The target is a TIGR02450 family Trp-rich protein from Burkholderiales.

Target sequence: MSATQMSFDAMSSKDKNLLSPKKLLLSKWTAVKPSHKRKHFLVSKVILPELPEAAIEFVELEAVFDQHSQIIPWRELKNTEVWLQGWV

Starting minibinder sequence: DNLKRVDLSILDEFVEKVKRETKNKDAYKNAKYLVKVLKLIYEDAYKEGEPEIFKSEFDFPIEDYDEETKKILKEALELGKELYKKAKAAQ

Predicted structure:
């Protein structure tokens, strides 16, 4: 499996506006630097704000290996130095 | 969409088979998890369109599991692919 795609994304802004937070549910992600065998992840929940007109800020990101989950700002997924789209 | 017309109970039957036939707790736990994820993906995809998780060649990473768990997870994924084919044909 080749990981060469990540290098050209590092030249620009961390914010790749290819993501829509409402469409992140069940999306697949790979950590560039895995910890504790947690390399592959799934967005398990898109967290709705308390105020209905407020923007979506957070998702739950769940490790496939052990189902450990963490809440992160969804914009962190735009950072290709940390997250690759898909399970690679 | 046609999600409700594709019977997902075969995935539950698979989990019960794994529960009966394996002594490996990790194999059972992970089979249960993958089946849960597959069911959620089907339910969500038919509201939003075609399931993305099964469009590519298999890319599920199983290298960190023991051989029995790998085999069982591959079987679950094959069932998911078969359900995907049925769901797509029903459209």

Every structure and effect described here comes from computational prediction, not from measurement.

What happens when Asp44Tyr puts an aromatic ring in the binder's second helix, where the aspartate rests against target Leu26?

Predicted affinity is essentially unchanged, so the starting design stays. The tyrosine touches target Leu25 and Leu26 and hydrogen bonds to the backbone of target Lys22, while binder Glu57 gains a salt bridge to target Lys28. Added contacts need not improve a design.

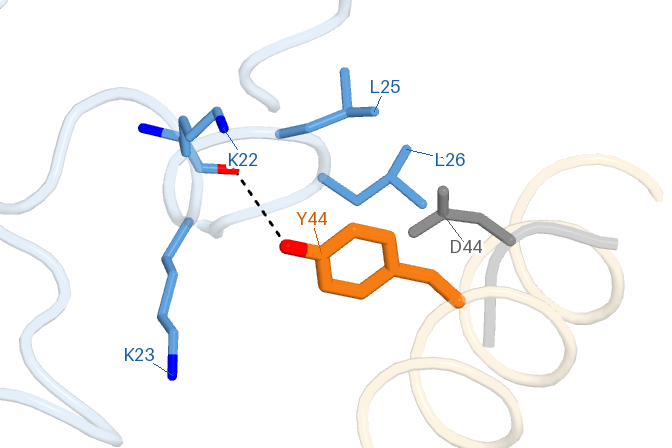
Asp44Tyr is shown with the old side chain in gray, the new one in orange, and target Lys22, Lys23, Leu25 and Leu26 in blue. In every panel, a dashed line is a polar contact in that particular model; the discussion ignores those that don't recur across predictions.

Binder Pro61 sits in a loop against target His40 and Trp87. What does Pro61Val do?

It is expected to reduce affinity sharply. The variant cannot be placed reliably on the target, perhaps because proline's ring both shapes the loop and fits these aromatic neighbors.

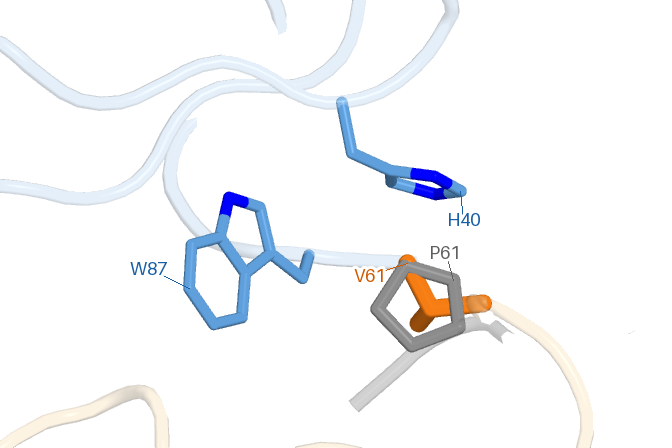
Pro61Val is overlaid on the earlier pose beside target His40 and Trp87.

In the second helix, binder Tyr33 hydrogen bonds to target Glu62 and lies against Glu62, Val64 and Gln67. How does Tyr33Lys fare?

The predicted loss is large, and no dependable binding arrangement emerges. Lysine could in principle pair with the glutamate, but its flexible chain probably cannot replace the ring's broad surface.

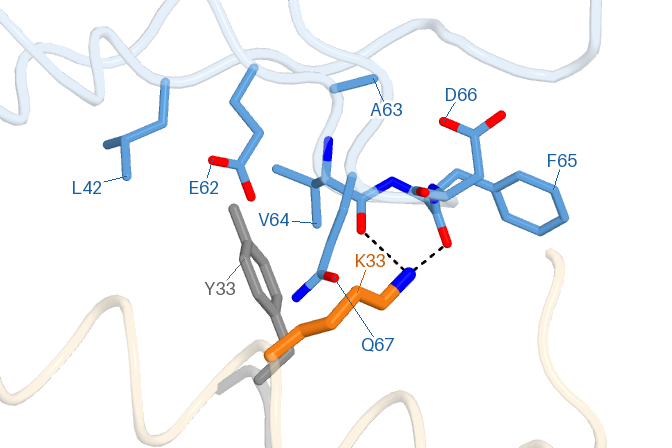
Tyr33Lys appears with target Leu42 and the stretch from Glu62 to Gln67.

What if Tyr33Phe removes the hydroxyl facing target Glu62, while Val37Ile enlarges a second-helix residue touching target Leu42?

The pair is expected to hurt. The binder's placement becomes uncertain, and this round alone cannot divide the effect between the substitutions.

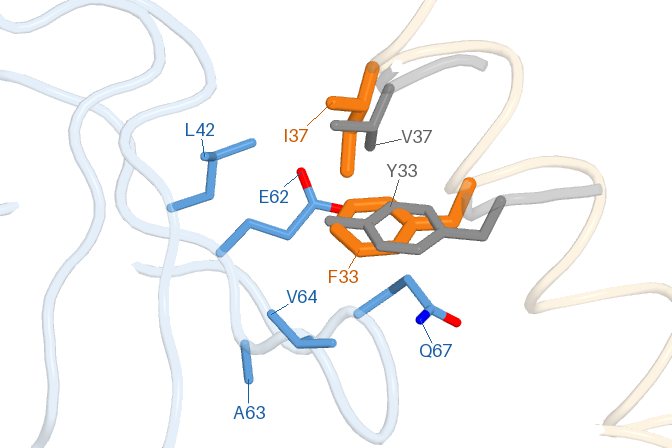
Tyr33Phe and Val37Ile are drawn with target Leu42, Glu62, Val64 and Gln67.

The binder's loop residue Phe60 nestles against target Val64 and Trp87. What follows from Phe60Glu?

It is predicted to destabilize the complex greatly, leaving no trustworthy model of the contacts. A charged carboxylate is probably a poor match for this nonpolar patch.

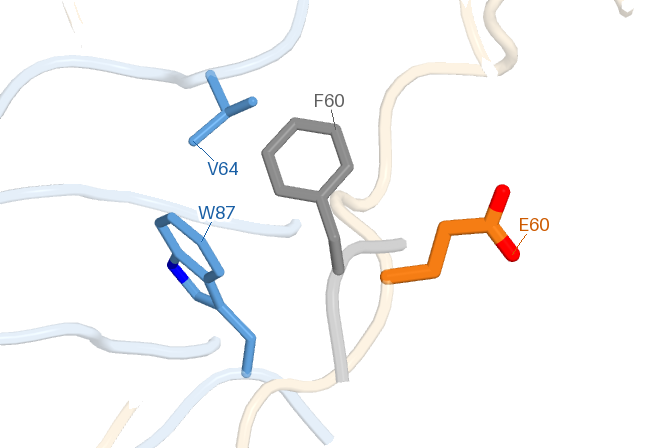
Phe60Glu is overlaid on the earlier pose near target Val64 and Trp87.

What does Tyr33Phe do alone, keeping the ring that meets target Val64 and Gln67 but dropping the hydroxyl that bonds to target Glu62?

It brings a predicted loss, with the binding geometry unresolved. Since only the hydroxyl differs, its hydrogen bond likely matters, and its absence could account for the earlier result with Val37Ile.

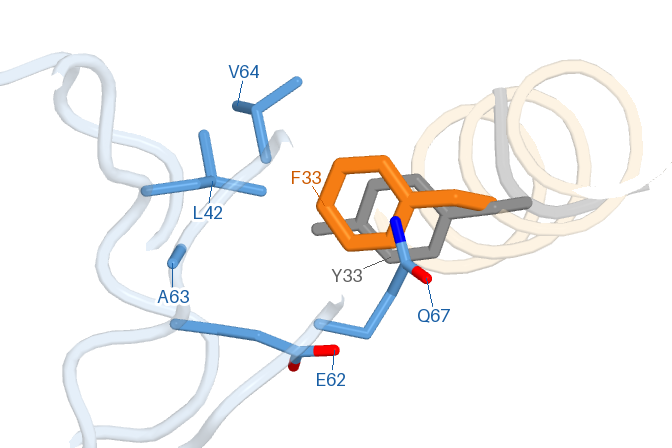
Tyr33Phe is seen among target Leu42, Glu62, Val64 and Gln67.

And Tyr33Leu, which offers a branched aliphatic side chain where tyrosine meets target Glu62, Val64 and Gln67?

This is expected to hurt badly, and the model settles on no clear placement. Leucine lacks both hydroxyl and ring, which may be why it costs more than phenylalanine.

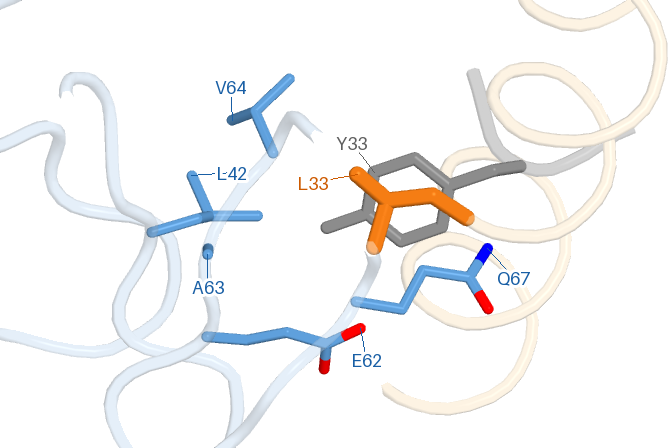
Tyr33Leu is shown with target Leu42, Glu62, Val64 and Gln67.

How does the binder's loop respond to Pro61Ser, which puts a small polar residue at the contact with target His40 and Trp87?

The substitution is expected to reduce affinity, and the bound arrangement is again uncertain. Serine, like valine, lacks proline's backbone constraint, though no contacts are available to explain its milder cost.

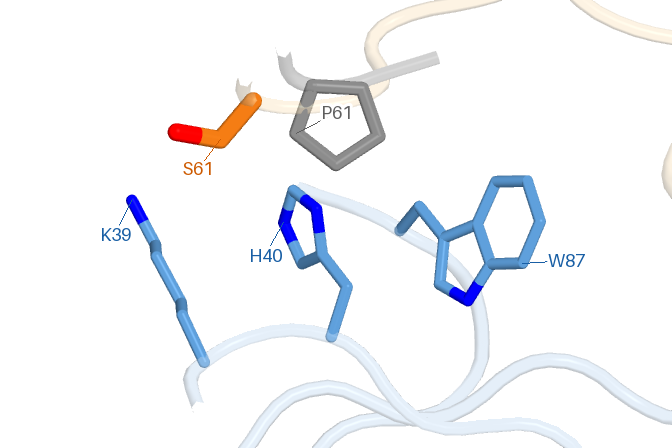
Pro61Ser appears beside target Lys39, His40 and Trp87.

Binder Ile41, in the second helix, touches target Leu26, while binder Glu52, in the third, has no lasting target contact. What comes of combining Ile41Phe and Glu52Pro?

The result is a large predicted gain, and both are carried forward in the best design so far. Phe41 spans target Leu26, Lys28 and Leu42, and binder Ser56 gains a backbone hydrogen bond to Lys28. The larger ring plausibly covers this strand surface better. Pro52 makes no steady contact but could affect the binder's shape, so neither substitution earns sole credit.

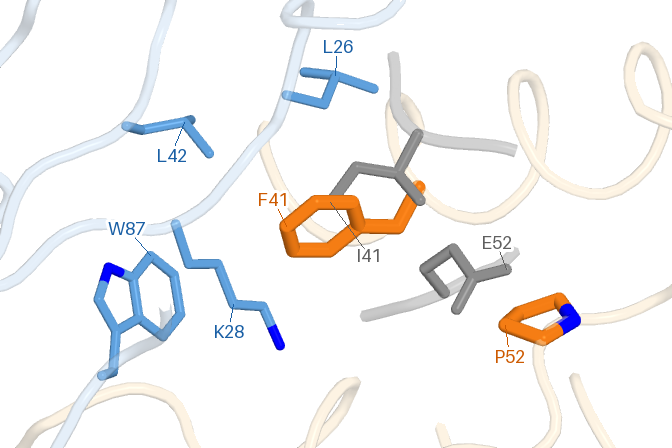
Ile41Phe and Glu52Pro are shown with target Leu26, Lys28, Leu42 and Trp87.

With binder Phe41 now lying across target Leu26, Lys28 and Leu42, what is the effect of Phe41Asn?

It is predicted to destabilize the complex severely. Asn41 holds no steady contact, and the binder shifts. Its Tyr33 leaves target Glu62 and Gln67 for Trp87, and its Lys36 forms a salt bridge with Glu62. The ring at 41 appears to help anchor the whole helix.

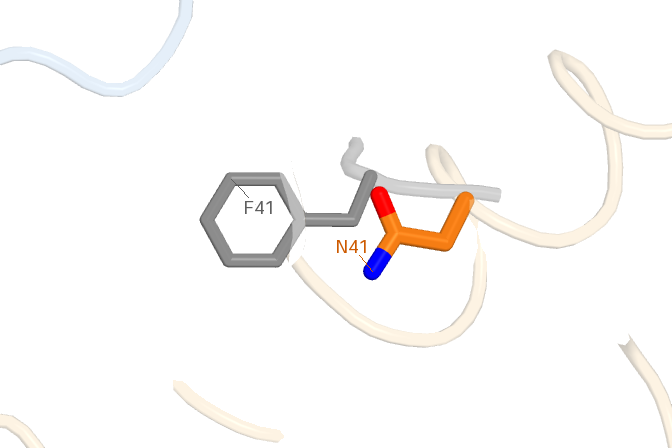
Phe41Asn is shown with the old binder overlaid on the new pose.

Binder Val37 only grazes target Leu42, while binder Pro61 now meets target His40, Val64 and Trp87. What do Val37Tyr and Pro61Tyr do together?

They produce a large predicted loss, with no credible bound arrangement. Either ring might crowd the interface, and the result fits the earlier proline replacements, but the two effects cannot be separated.

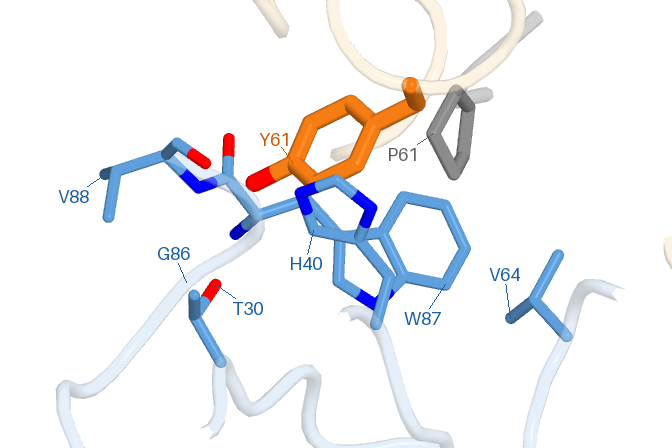
Pro61Tyr is overlaid on the earlier pose near target Thr30, His40, Val64 and Trp87.

What about Asp44Phe, at the binder aspartate that leans on target Leu26?

It is expected to hurt. The ring reaches target Leu25 as well as Leu26, but binder Ser56 loses its hydrogen bond to target Lys28, and binder Asp64 loses contact with target Phe65. Accommodating the ring may disturb the fit elsewhere.

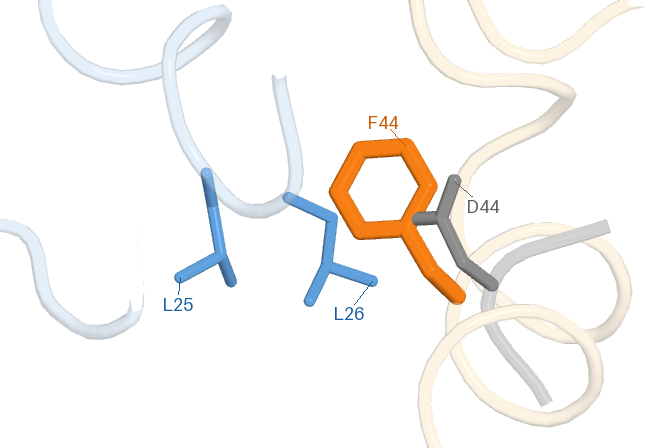
Asp44Phe is drawn beside target Leu25 and Leu26.

What happens when Tyr33Asn puts a short amide where the tyrosine engages target Glu62, Val64 and Gln67?

A steep loss of affinity is predicted. Asn33 hydrogen bonds to the target's Val64 backbone and to Gln67, which it also rests against, but it does not reach Glu62. These bonds apparently cannot replace tyrosine's reach and aromatic surface.

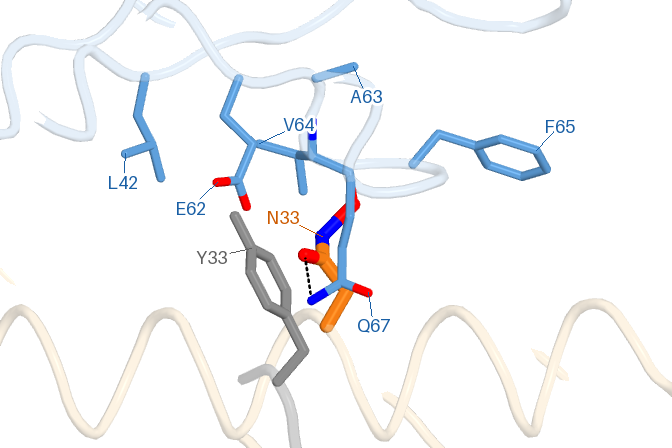
Tyr33Asn appears with target Leu42, Glu62, Val64, Phe65 and Gln67.

Binder Phe41 covers target Leu26, Lys28 and Leu42, and binder Asp44 also touches Leu26. How do Phe41Gln and Asp44Lys fare as a pair?

Together they are expected to reduce affinity. Gln41 keeps only the Leu26 contact, while Lys44 touches target Leu25 and Leu26. The missing ring is a plausible cause, although this round does not isolate it.

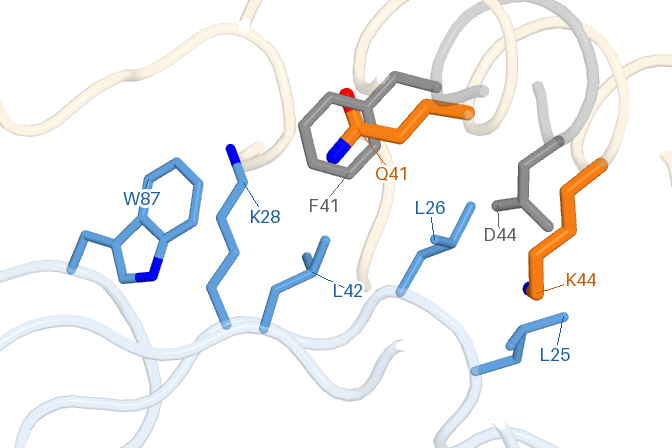
Phe41Gln and Asp44Lys are shown with target Leu25, Leu26, Lys28, Leu42 and Trp87.

The binder's loop residue Tyr65 lies against target Phe65. What does Tyr65Met change?

It is predicted to destabilize the complex. Methionine finds no lasting partner, and the binder also loses the Asp64 contact with target Phe65 and the Ser56 hydrogen bond to target Lys28. Contact between the aromatic rings probably helps seat the loop.

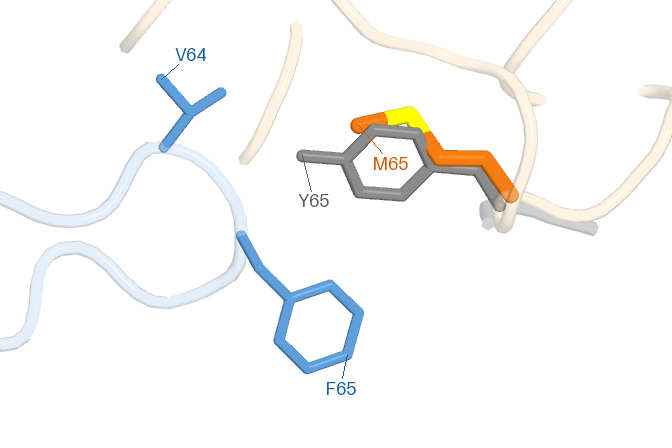
Tyr65Met is seen near target Val64 and Phe65.

What does Asp44Lys do by itself, reversing the binder's charge next to target Leu26?

It is expected to enhance affinity and joins the best design so far. Lys44 touches Leu26 just as aspartate did, so the contacts do not explain the gain. Its flexible hydrocarbon stem may suit the leucine better than a short acid or a rigid ring. The result also points to Phe41Gln as the liability in the earlier pair.

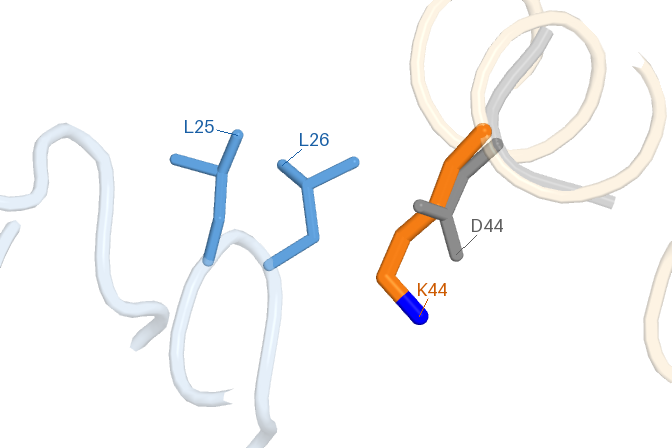
Asp44Lys is drawn with target Leu25 and Leu26.

In the second helix, binder Leu40 touches target Leu26, and binder Phe41 now meets target Leu26, Lys28 and Trp87. What results from Leu40Val with Phe41His?

The combination gives a predicted loss. Both new residues touch Leu26, and His41 hydrogen bonds to its backbone, but position 41 no longer reaches Lys28 or Trp87. Reduced nonpolar coverage at either position could be responsible.

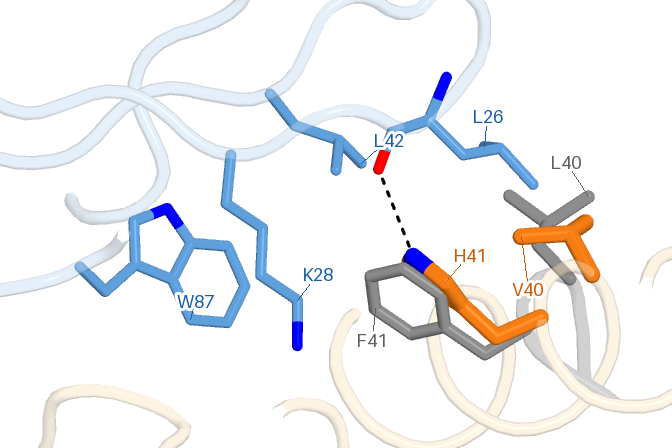
Leu40Val and Phe41His appear with target Leu26, Lys28, Leu42 and Trp87.

Binder Glu57, in the third helix, has no consistent contact with the target. What is the effect of Glu57Ala?

It is expected to help, and it is kept. Ala57 just brushes target Trp87, while binder Phe41 loses its contact with that residue. These small changes hardly explain the gain, though removing a charge near the tryptophan or favoring the helix might contribute.

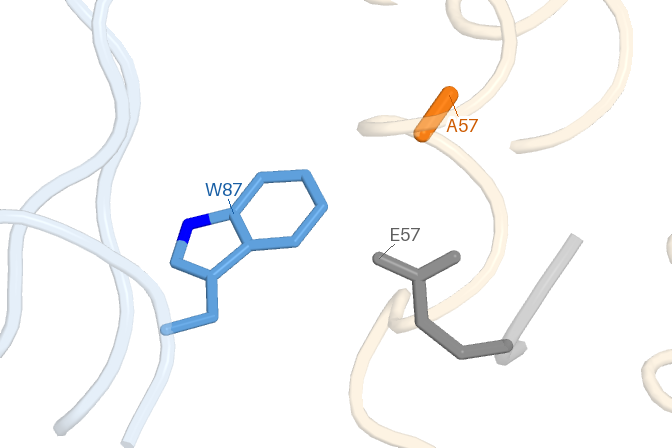
Glu57Ala is shown near target Trp87, with the old binder overlaid on the new pose.

Which design comes out best overall?

It carries Ile41Phe, Asp44Lys, Glu52Pro and Glu57Ala. Together they are expected to enhance affinity greatly over the start, and the interface is modelled with confidence.

Final sequence: DNLKRVDLSILDEFVEKVKRETKNKDAYKNAKYLVKVLKLFYEKAYKEGEPPIFKSAFDFPIEDYDEETKKILKEALELGKELYKKAKAAQ

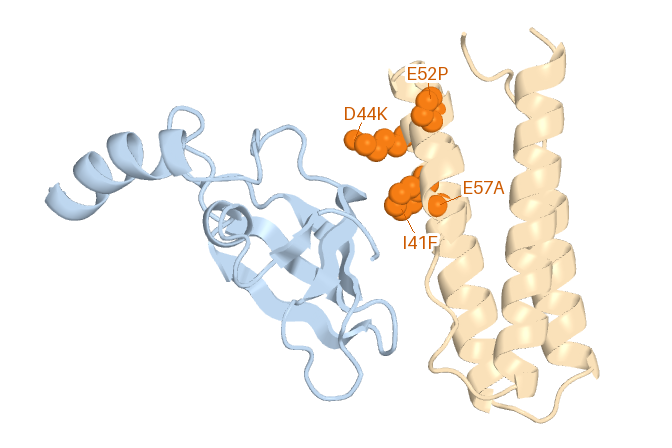
The whole final complex shows the target in pale blue and the binder in pale orange, with side chains that differ from the start as orange spheres.

What does this target want from a binder?

The predictions favor two aromatic anchors on the binder's second helix. Position 33 needs tyrosine, with its ring against target Val64 and Gln67 and its hydroxyl bonded to target Glu62. Position 41 does best with phenylalanine over target Leu26 and Lys28. Beside it, binder Leu40 and Lys44 also cover Leu26, and lysine is preferred at 44, where aromatic rings bring no predicted gain.

In the binder's loop, the predictions favor Phe60 and Pro61 against the target's Val64 and Trp87, with the proline also meeting target His40, and Tyr65 against target Phe65. The third helix holds target Lys28 through a Ser56 backbone hydrogen bond and an Asp59 salt bridge, though neither residue is varied, and alanine is preferred to glutamate at binder position 57.

The predictions argue against replacing Pro61, removing the Tyr33 hydroxyl, or trading the binder's interface rings for smaller, polar or charged side chains, even when the replacement makes new hydrogen bonds.